Client: The target is glutaredoxin: MELKEQIINDIKTNSIMLYMKGTPEMPQCGFSNAVVQVLNHYGVEYNSTNVLADPEIRVKLSEYSNWPTIPQLFVKGELIGGADIAMELHNNGQLLDILDSPGEKIE

My starting antibody Fv, numbered sequentially along each chain, is: VH: QVQLVQSGAEVKKPGASVKVSCKASGYTLTDLSINWMRQAPGQGLEWMGWIFPSERETKYADKFQGRVTFTLDTSISTAYMELSRLRSDDTAVYYCARLKPLILVPAYWGQGTLVTVSS VL: DVVMTQSPLSLPVTLGQPASISCRSSQSLLTINGNTVLHWYLQKPGQSPQLLIYKVSNRFSGVPDRFSGSGSGTDFTLKISRVEAEDVGVYYCMQSDLESSTFGQGTKLEIK

Computed backbone of the complex, before any changes:
Amino acid sequence: MELKEQIINDIKTNSIMLYMKGTPEMPQCGFSNAVVQVLNHYGVEYNSTNVLADPEIRVKLSEYSNWPTIPQLFVKGELIGGADIAMELHNNGQLLDILDSPGEKIE
Amino acid sequence: QVQLVQSGAEVKKPGASVKVSCKASGYTLTDLSINWMRQAPGQGLEWMGWIFPSERETKYADKFQGRVTFTLDTSISTAYMELSRLRSDDTAVYYCARLKPLILVPAYWGQGTLVTVSS
Amino acid sequence: DVVMTQSPLSLPVTLGQPASISCRSSQSLLTINGNTVLHWYLQKPGQSPQLLIYKVSNRFSGVPDRFSGSGSGTDFTLKISRVEAEDVGVYYCMQSDLESSTFGQGTKLEIK
């Protein structure tokens, strides 16, 4: 499977998908860490990909999403935005409604 | 409610520089995804570029490459556009606009800043 | 560079009558994620532009339902079912992209 197709599949098949620098256990930049902390605050389950593992991941992801920066947060296949948008939605109380409970989607 | 308040009108001579500020208010946003546009008198809108706060990424329209710089001061929720080597045809109203969350389209516009370039 | 061409450039309309504005792009505005990145703005006299329609057909919050957008690929239309006095101004279509964004030339709507 081509990398671009793998990225598209991961975005479409995971209800919450985060592209970040590093991992949730060890974020590698402040913006990625901010999104991880916000998601952890809500206790939601999510999948993530470390874009530092392969520089082509970021290139193909940004071509797909039309979003130039990392992190990128997707919910139900739709780009929510990066760190600034996720934090704005968190601070104004809108993010939880968008995230939905992943427990309702556990297979 | 998010509001973008821009700095006041400026009169400049050819060859000078101008720095227009765009301050977010109404919400506690410290990083802004900002697009910059301008509109010469009696003319249509022209996109100048964008700045995204994550990694401070910028994109400048080819016409302005080498003359324009976008910056952010996150401590005061303010974006800046600086245009150098001004010419008379840079006379315009300059606008900042931010993306609406979830929609991701420029939806909140500042009031505009008139920059007049004349000798 | 994507060129956006509007027609007509001047649109005199009788109050209460419909209006239609066309926008054509030099290349398809459908992105690989399935979004079509075509938007419509209104700039009323003396004001900043305001978003009317995003991604072809979605009305922005607070926009009356007499405004509608349609189209695909390279051909797009903004319609006003019944023009009101407050609709006077210049209408712009816009495409958005990471590499560049471009506006149409504008369509000035006037009450005749």

Consultant: Every structure and binding outcome here is a computed prediction, not a measurement.

Client: VH D31 rests against target D84. Is VH D31N predicted to bind more poorly, as my colleague thinks?

Consultant: No, predicted binding is stronger, making this mutant the reference. VH N31 hydrogen-bonds to target E88, and the neighbouring VH backbone bonds to target D84. Removing a negative charge beside two acids probably relieves repulsion.

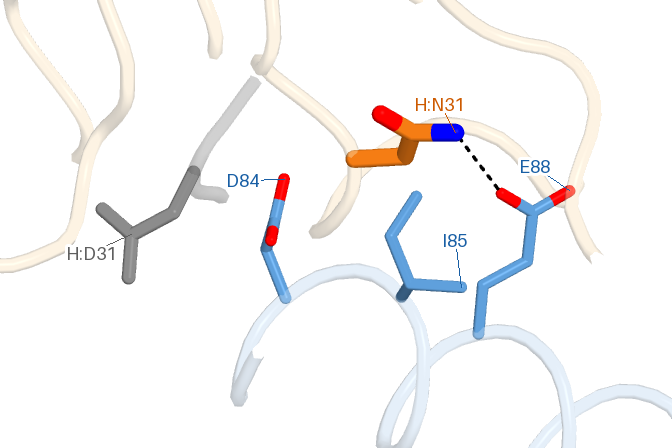
VH D31N near target D84, I85 and E88, with the old binder laid onto the new pose (old side chain gray, new orange, target blue). In every panel, a dashed line is a polar contact in that particular model; some don't hold up in repeat predictions, and the text doesn't count them.

Client: VL L98 touches target N66, W67 and P68, and its backbone bonds to N66. If the reference acquires VL L98D, which way does binding move?

Consultant: Sharply downward, in the prediction. Aspartate keeps only the packing against target N66. A short, charged side chain probably suits this nonpolar patch poorly.

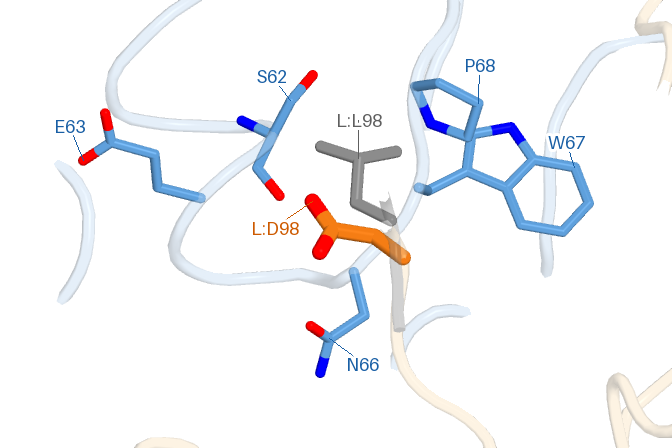
VL L98D with target N66, W67 and P68.

Client: VH S54 contacts target F31 and T69 and bonds to the I70 backbone, while VL D97, beside L98, grazes target N66. How is binding affected by VH S54R + VL D97E + VL L98Y?

Consultant: Very negatively, as modelled. No reliable pose emerges. The larger side chains may crowd the interface, but no single change can be blamed.

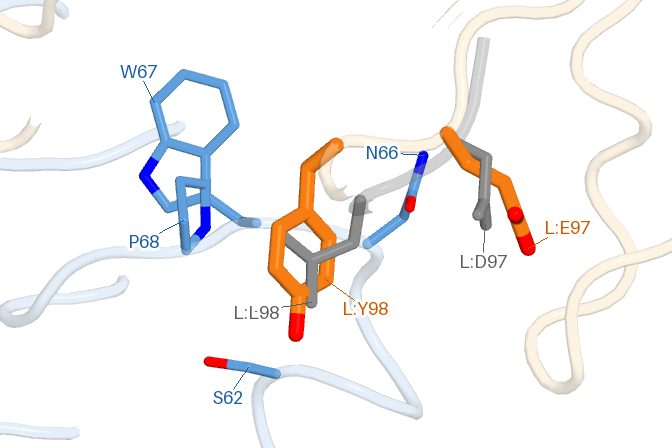
VL L98Y + VL D97E with target N66, W67 and P68.

Client: VH S33 bonds to target D84, VH E55 forms salt bridges with target K21 and R58, and VH P101 sits against target I85, E88 and L89. Does VH S33H + VH E55F + VH P101Y impair binding?

Consultant: Yes, predicted binding suffers badly, and the binder's placement is uncertain. Lost charge pairing and added bulk are both plausible causes.

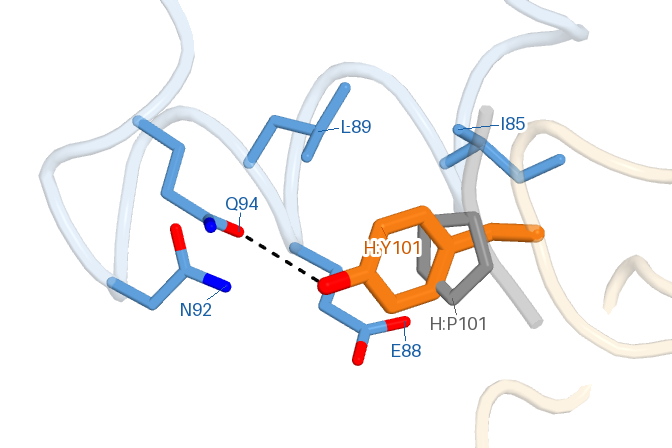
VH P101Y with target I85, E88 and L89.

Client: VH N31 bonds to target E88, VH F52 covers target W67, P68 and T69, and VL I32 touches target E63 and Y64. Does VH N31D + VH F52Y + VL I32L hold the target more firmly?

Consultant: No, much less firmly, by prediction. The tyrosine and leucine keep their predecessors' partners, but VH D31 loses the bond and VH T30 loses contacts too. Restoring the acid is the likeliest cause, since it reverses the first change.

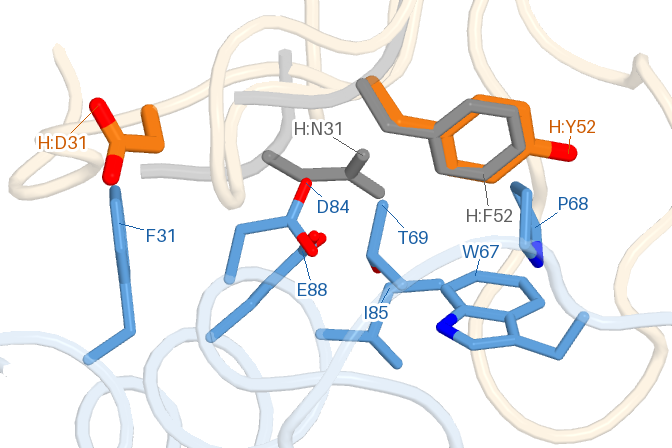
VH F52Y + VH N31D with target W67, P68, D84 and E88.

Client: VH L102 nestles against target L89 and I98. My colleague expects weaker binding from VH S33N + VH L102F + VL I32V. Is that so?

Consultant: Yes, the prediction agrees. VH F102 shifts to target I80 and I106, VH N33 keeps only its side-chain bond to target D84, and VL V32 loses target E63. Any of these could contribute.

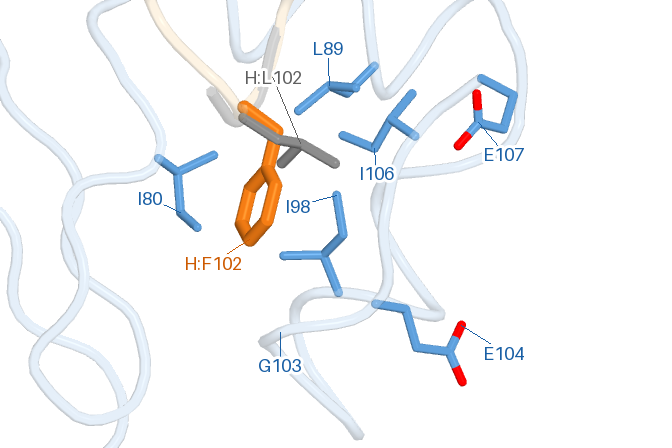
VH L102F with target I80, L89, I98 and I106.

Client: VH L104 lies against target W67, L79, I80 and G81. Where would VH L104Y take binding?

Consultant: Far downward, as computed. Tyrosine gains a bond to the target's L79 backbone but loses I80 and G81, while VH T30 also loses contacts. The ring may be too big, displacing the binder.

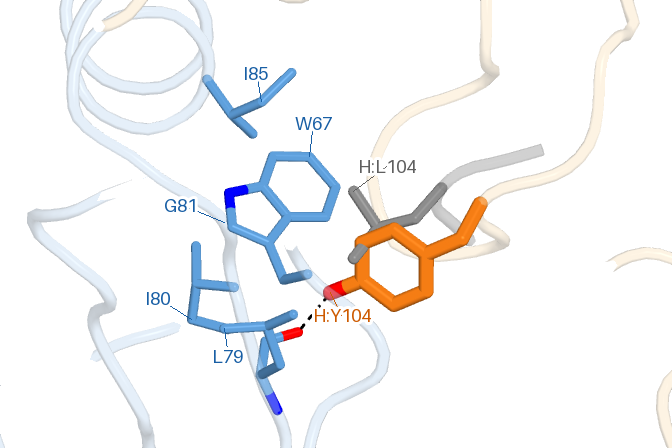
VH L104Y with target W67, L79, I80 and G81.

Client: VH T28 only brushes target E88. What does VH T28S + VH S54T + VL L98P do to binding?

Consultant: Predicted binding falls. VH S28 stays peripheral, and VH T54 loses the bond to target I70. VL P98, lacking a backbone NH, loses the bond to target N66, along with the W67 and P68 contacts. That resembles VL L98D, though this mutant cannot isolate the cause.

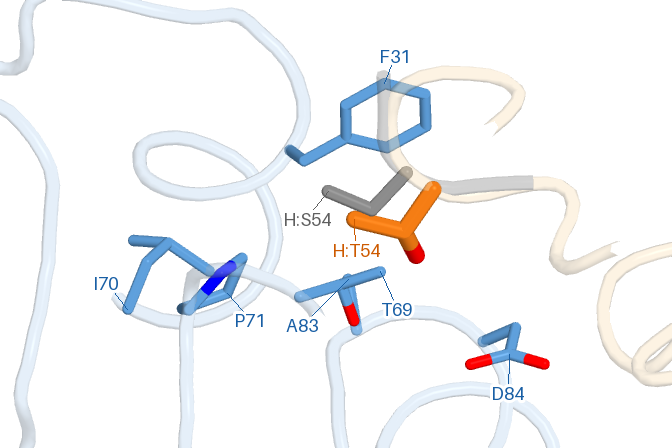
VH S54T with target F31, T69 and I70.

Client: VL N33 touches target Y64 and bonds to its backbone. Does VL N33I impair binding?

Consultant: Yes, severely, in the model. Isoleucine still touches target Y64, but its side chain cannot hydrogen-bond, which probably explains the drop. VL I32 also loses target E63.

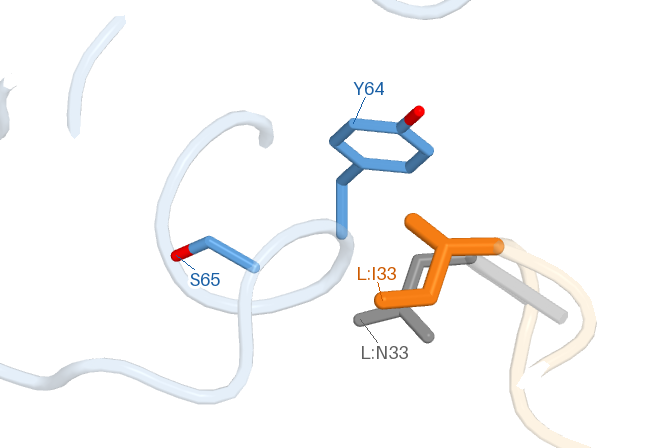
VL N33I with target Y64 and S65.

Client: VH E57 contacts target T69, and VL S96 skims target N66. Is the target held more firmly with VH E57A + VL I32L + VL S96N?

Consultant: Yes, it is predicted to be, and this becomes the reference. VH A57 hardly reaches the target, and VL L32 retains target E63 and Y64. New bonds join the VL N96 backbone to target N66, VL N33 to the target's S65 backbone, and VH E55 to its I70 backbone. These may outweigh two lost backbone bonds to target D84, but the credit belongs to the combination.

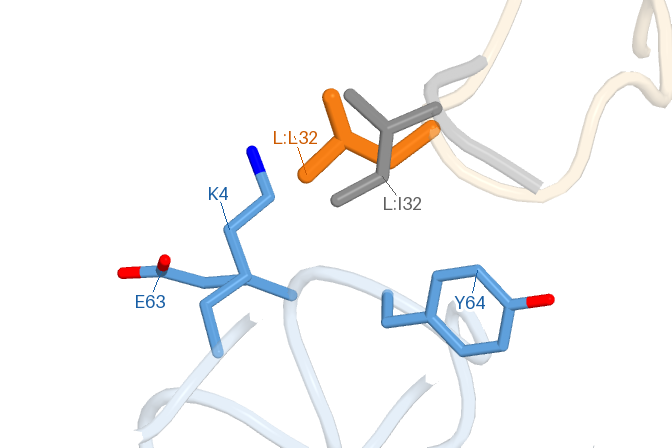
VL I32L with target K4, E63 and Y64.

Client: VH P101 now touches target E88 and L89, and VH L102 touches target I80, L89, I98 and I106. Does VH P101N + VH L102W + VL N33Q bind more poorly, as my colleague suspects?

Consultant: Yes, predicted binding is much poorer. VH N101 gains a bond to target E88, but VH W102 loses target L89 and I106, and VL Q33 loses both bonds to the target's backbone. Tryptophan may be too wide and glutamine too long.

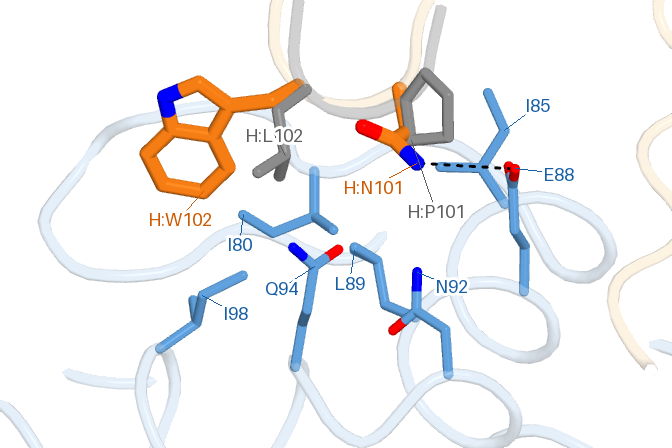
VH L102W + VH P101N with target I80, E88, L89 and I98.

Client: VH S54 still bonds to the target's I70 backbone. Given VH S54V, which way would binding go?

Consultant: Probably nowhere; the prediction stays about flat and the reference stands. Valine keeps target F31 and T69 and adds A83 and D84, so extra packing may offset the missing bond.

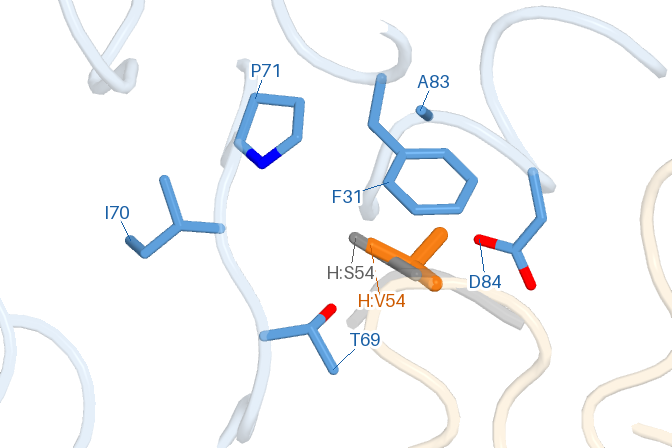
VH S54V with target F31, T69, A83 and D84.

Client: VH T30 touches target M87 and bonds to the D84 and E88 backbones. VH N31 contacts target I85 and E88, and VH P53 meets target D84. How does VH T30N + VH N31D + VH P53S affect binding?

Consultant: Negatively, by prediction. VH N30 and VH S53 make little contact, while VH D31 trades target E88 for F31 and D84. Charge repulsion is again a suspect.

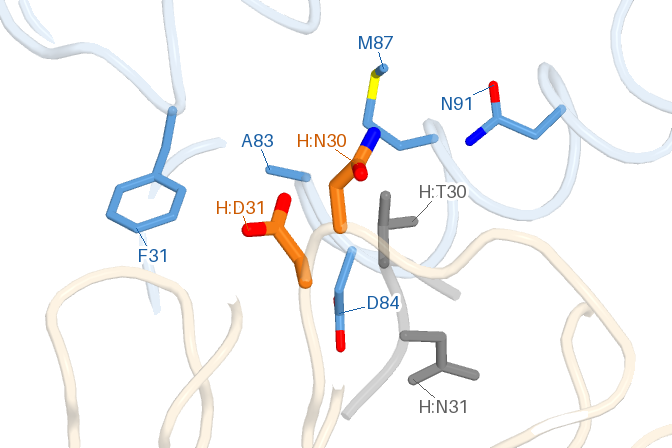
VH N31D + VH T30N near target F31, D84 and M87, with the old binder laid onto the new pose.

Client: VH L29 grazes target E88, VH I103 grazes target I106, and VL F60 has no consistent partner. Does VH L29S + VH I103V + VL F60L impair binding?

Consultant: No, predicted binding improves, so this mutant becomes the reference. The new residues hardly touch the target, and their contacts don't explain the gain. It may be indirect: VH S33 regains its backbone bond to target D84, and VH P53 reaches target F31.

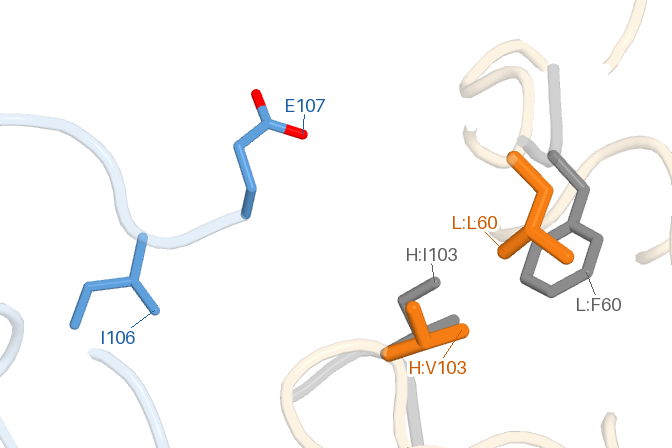
VH I103V + VL F60L with target I106 and E107.

Client: VH T30 leans on target M87. Does VH T30N alone give a firmer hold?

Consultant: No, the modelled hold is about as firm, and the reference stays. Asparagine keeps that contact, suggesting threonine isn't essential here.

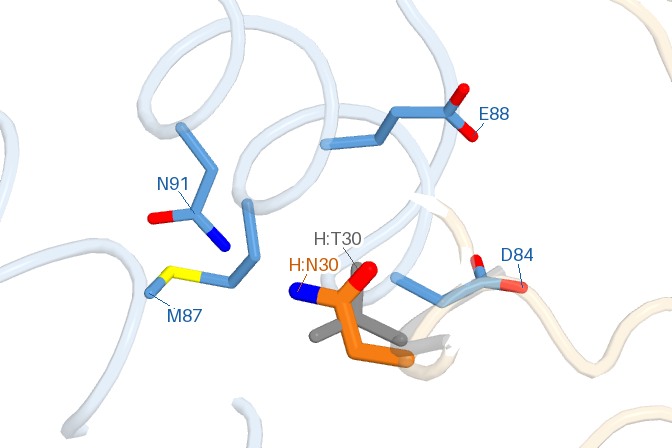
VH T30N with target D84, M87 and E88.

Client: VH E55 pairs with target K21 and R58, VH P101 meets target I85, E88 and L89, and VL D97 brushes target N66. Would VH E55Q + VH P101Y + VL D97H weaken binding, as my colleague thinks?

Consultant: Yes, greatly, in the prediction. VH Q55 loses both salt bridges, while VL H97 stays marginal. VH Y101 reaches target I80, L89 and I98, apparently displacing VH L102 from the latter two. Lost charge and crowding could both matter.

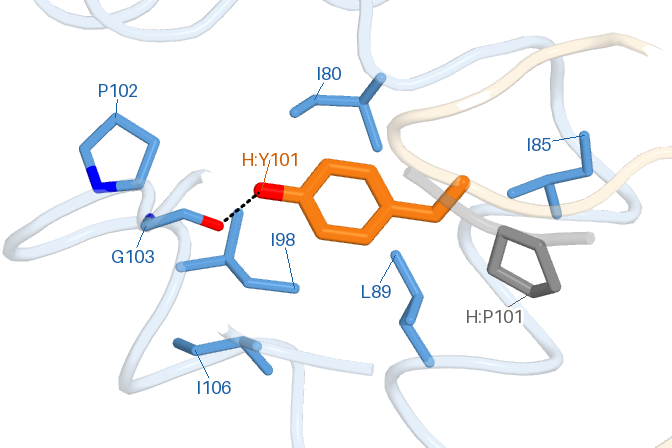
VH P101Y with target I80, L89 and I98.

Client: Which design is best overall?

Consultant: The one carrying VH L29S + D31N + E57A + I103V and VL I32L + F60L + S96N. It has a confidently modelled interface and is predicted to bind far better than the start: VH: QVQLVQSGAEVKKPGASVKVSCKASGYTSTNLSINWMRQAPGQGLEWMGWIFPSERATKYADKFQGRVTFTLDTSISTAYMELSRLRSDDTAVYYCARLKPLVLVPAYWGQGTLVTVSS VL: DVVMTQSPLSLPVTLGQPASISCRSSQSLLTLNGNTVLHWYLQKPGQSPQLLIYKVSNRLSGVPDRFSGSGSGTDFTLKISRVEAEDVGVYYCMQNDLESSTFGQGTKLEIK

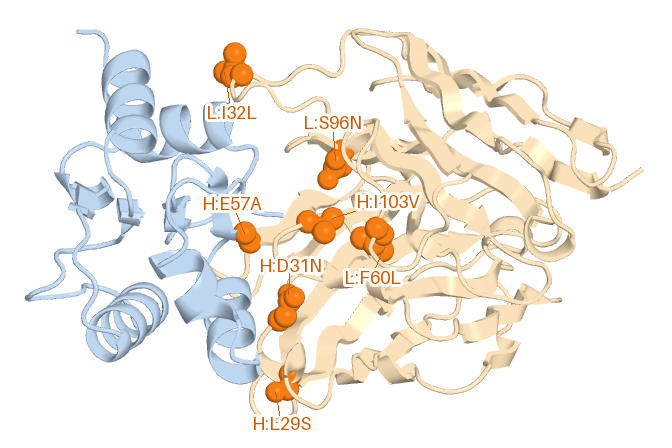
The final complex, with the target pale blue, the binder pale orange and side chains that differ from the start as orange spheres.

Client: What does this target want from a binder?

Consultant: The predictions favor a neutral amide at VH 31, facing target D84 and E88, and asparagine at VL 33 to bond with the target's Y64 backbone. They favor leucines at VL 98 and VH 104 around target W67, where VH F52 and VH L99 also sit.

With less certainty, since these positions change only in combinations, they favor compact, nonpolar VH P101 and VH L102 against target L89, and an acid at VH 55 for target K21 and R58. VH W50 against target P68 and the salt bridge from VH R98 to target E88 also contribute contacts, but go untested.

VH 30 tolerates asparagine, and VH 54 valine. The predictions disfavor aspartate at VH 31 or VL 98, a nonpolar replacement at VL 33, and bulky aromatics at VH 104 and probably VH 101 and 102.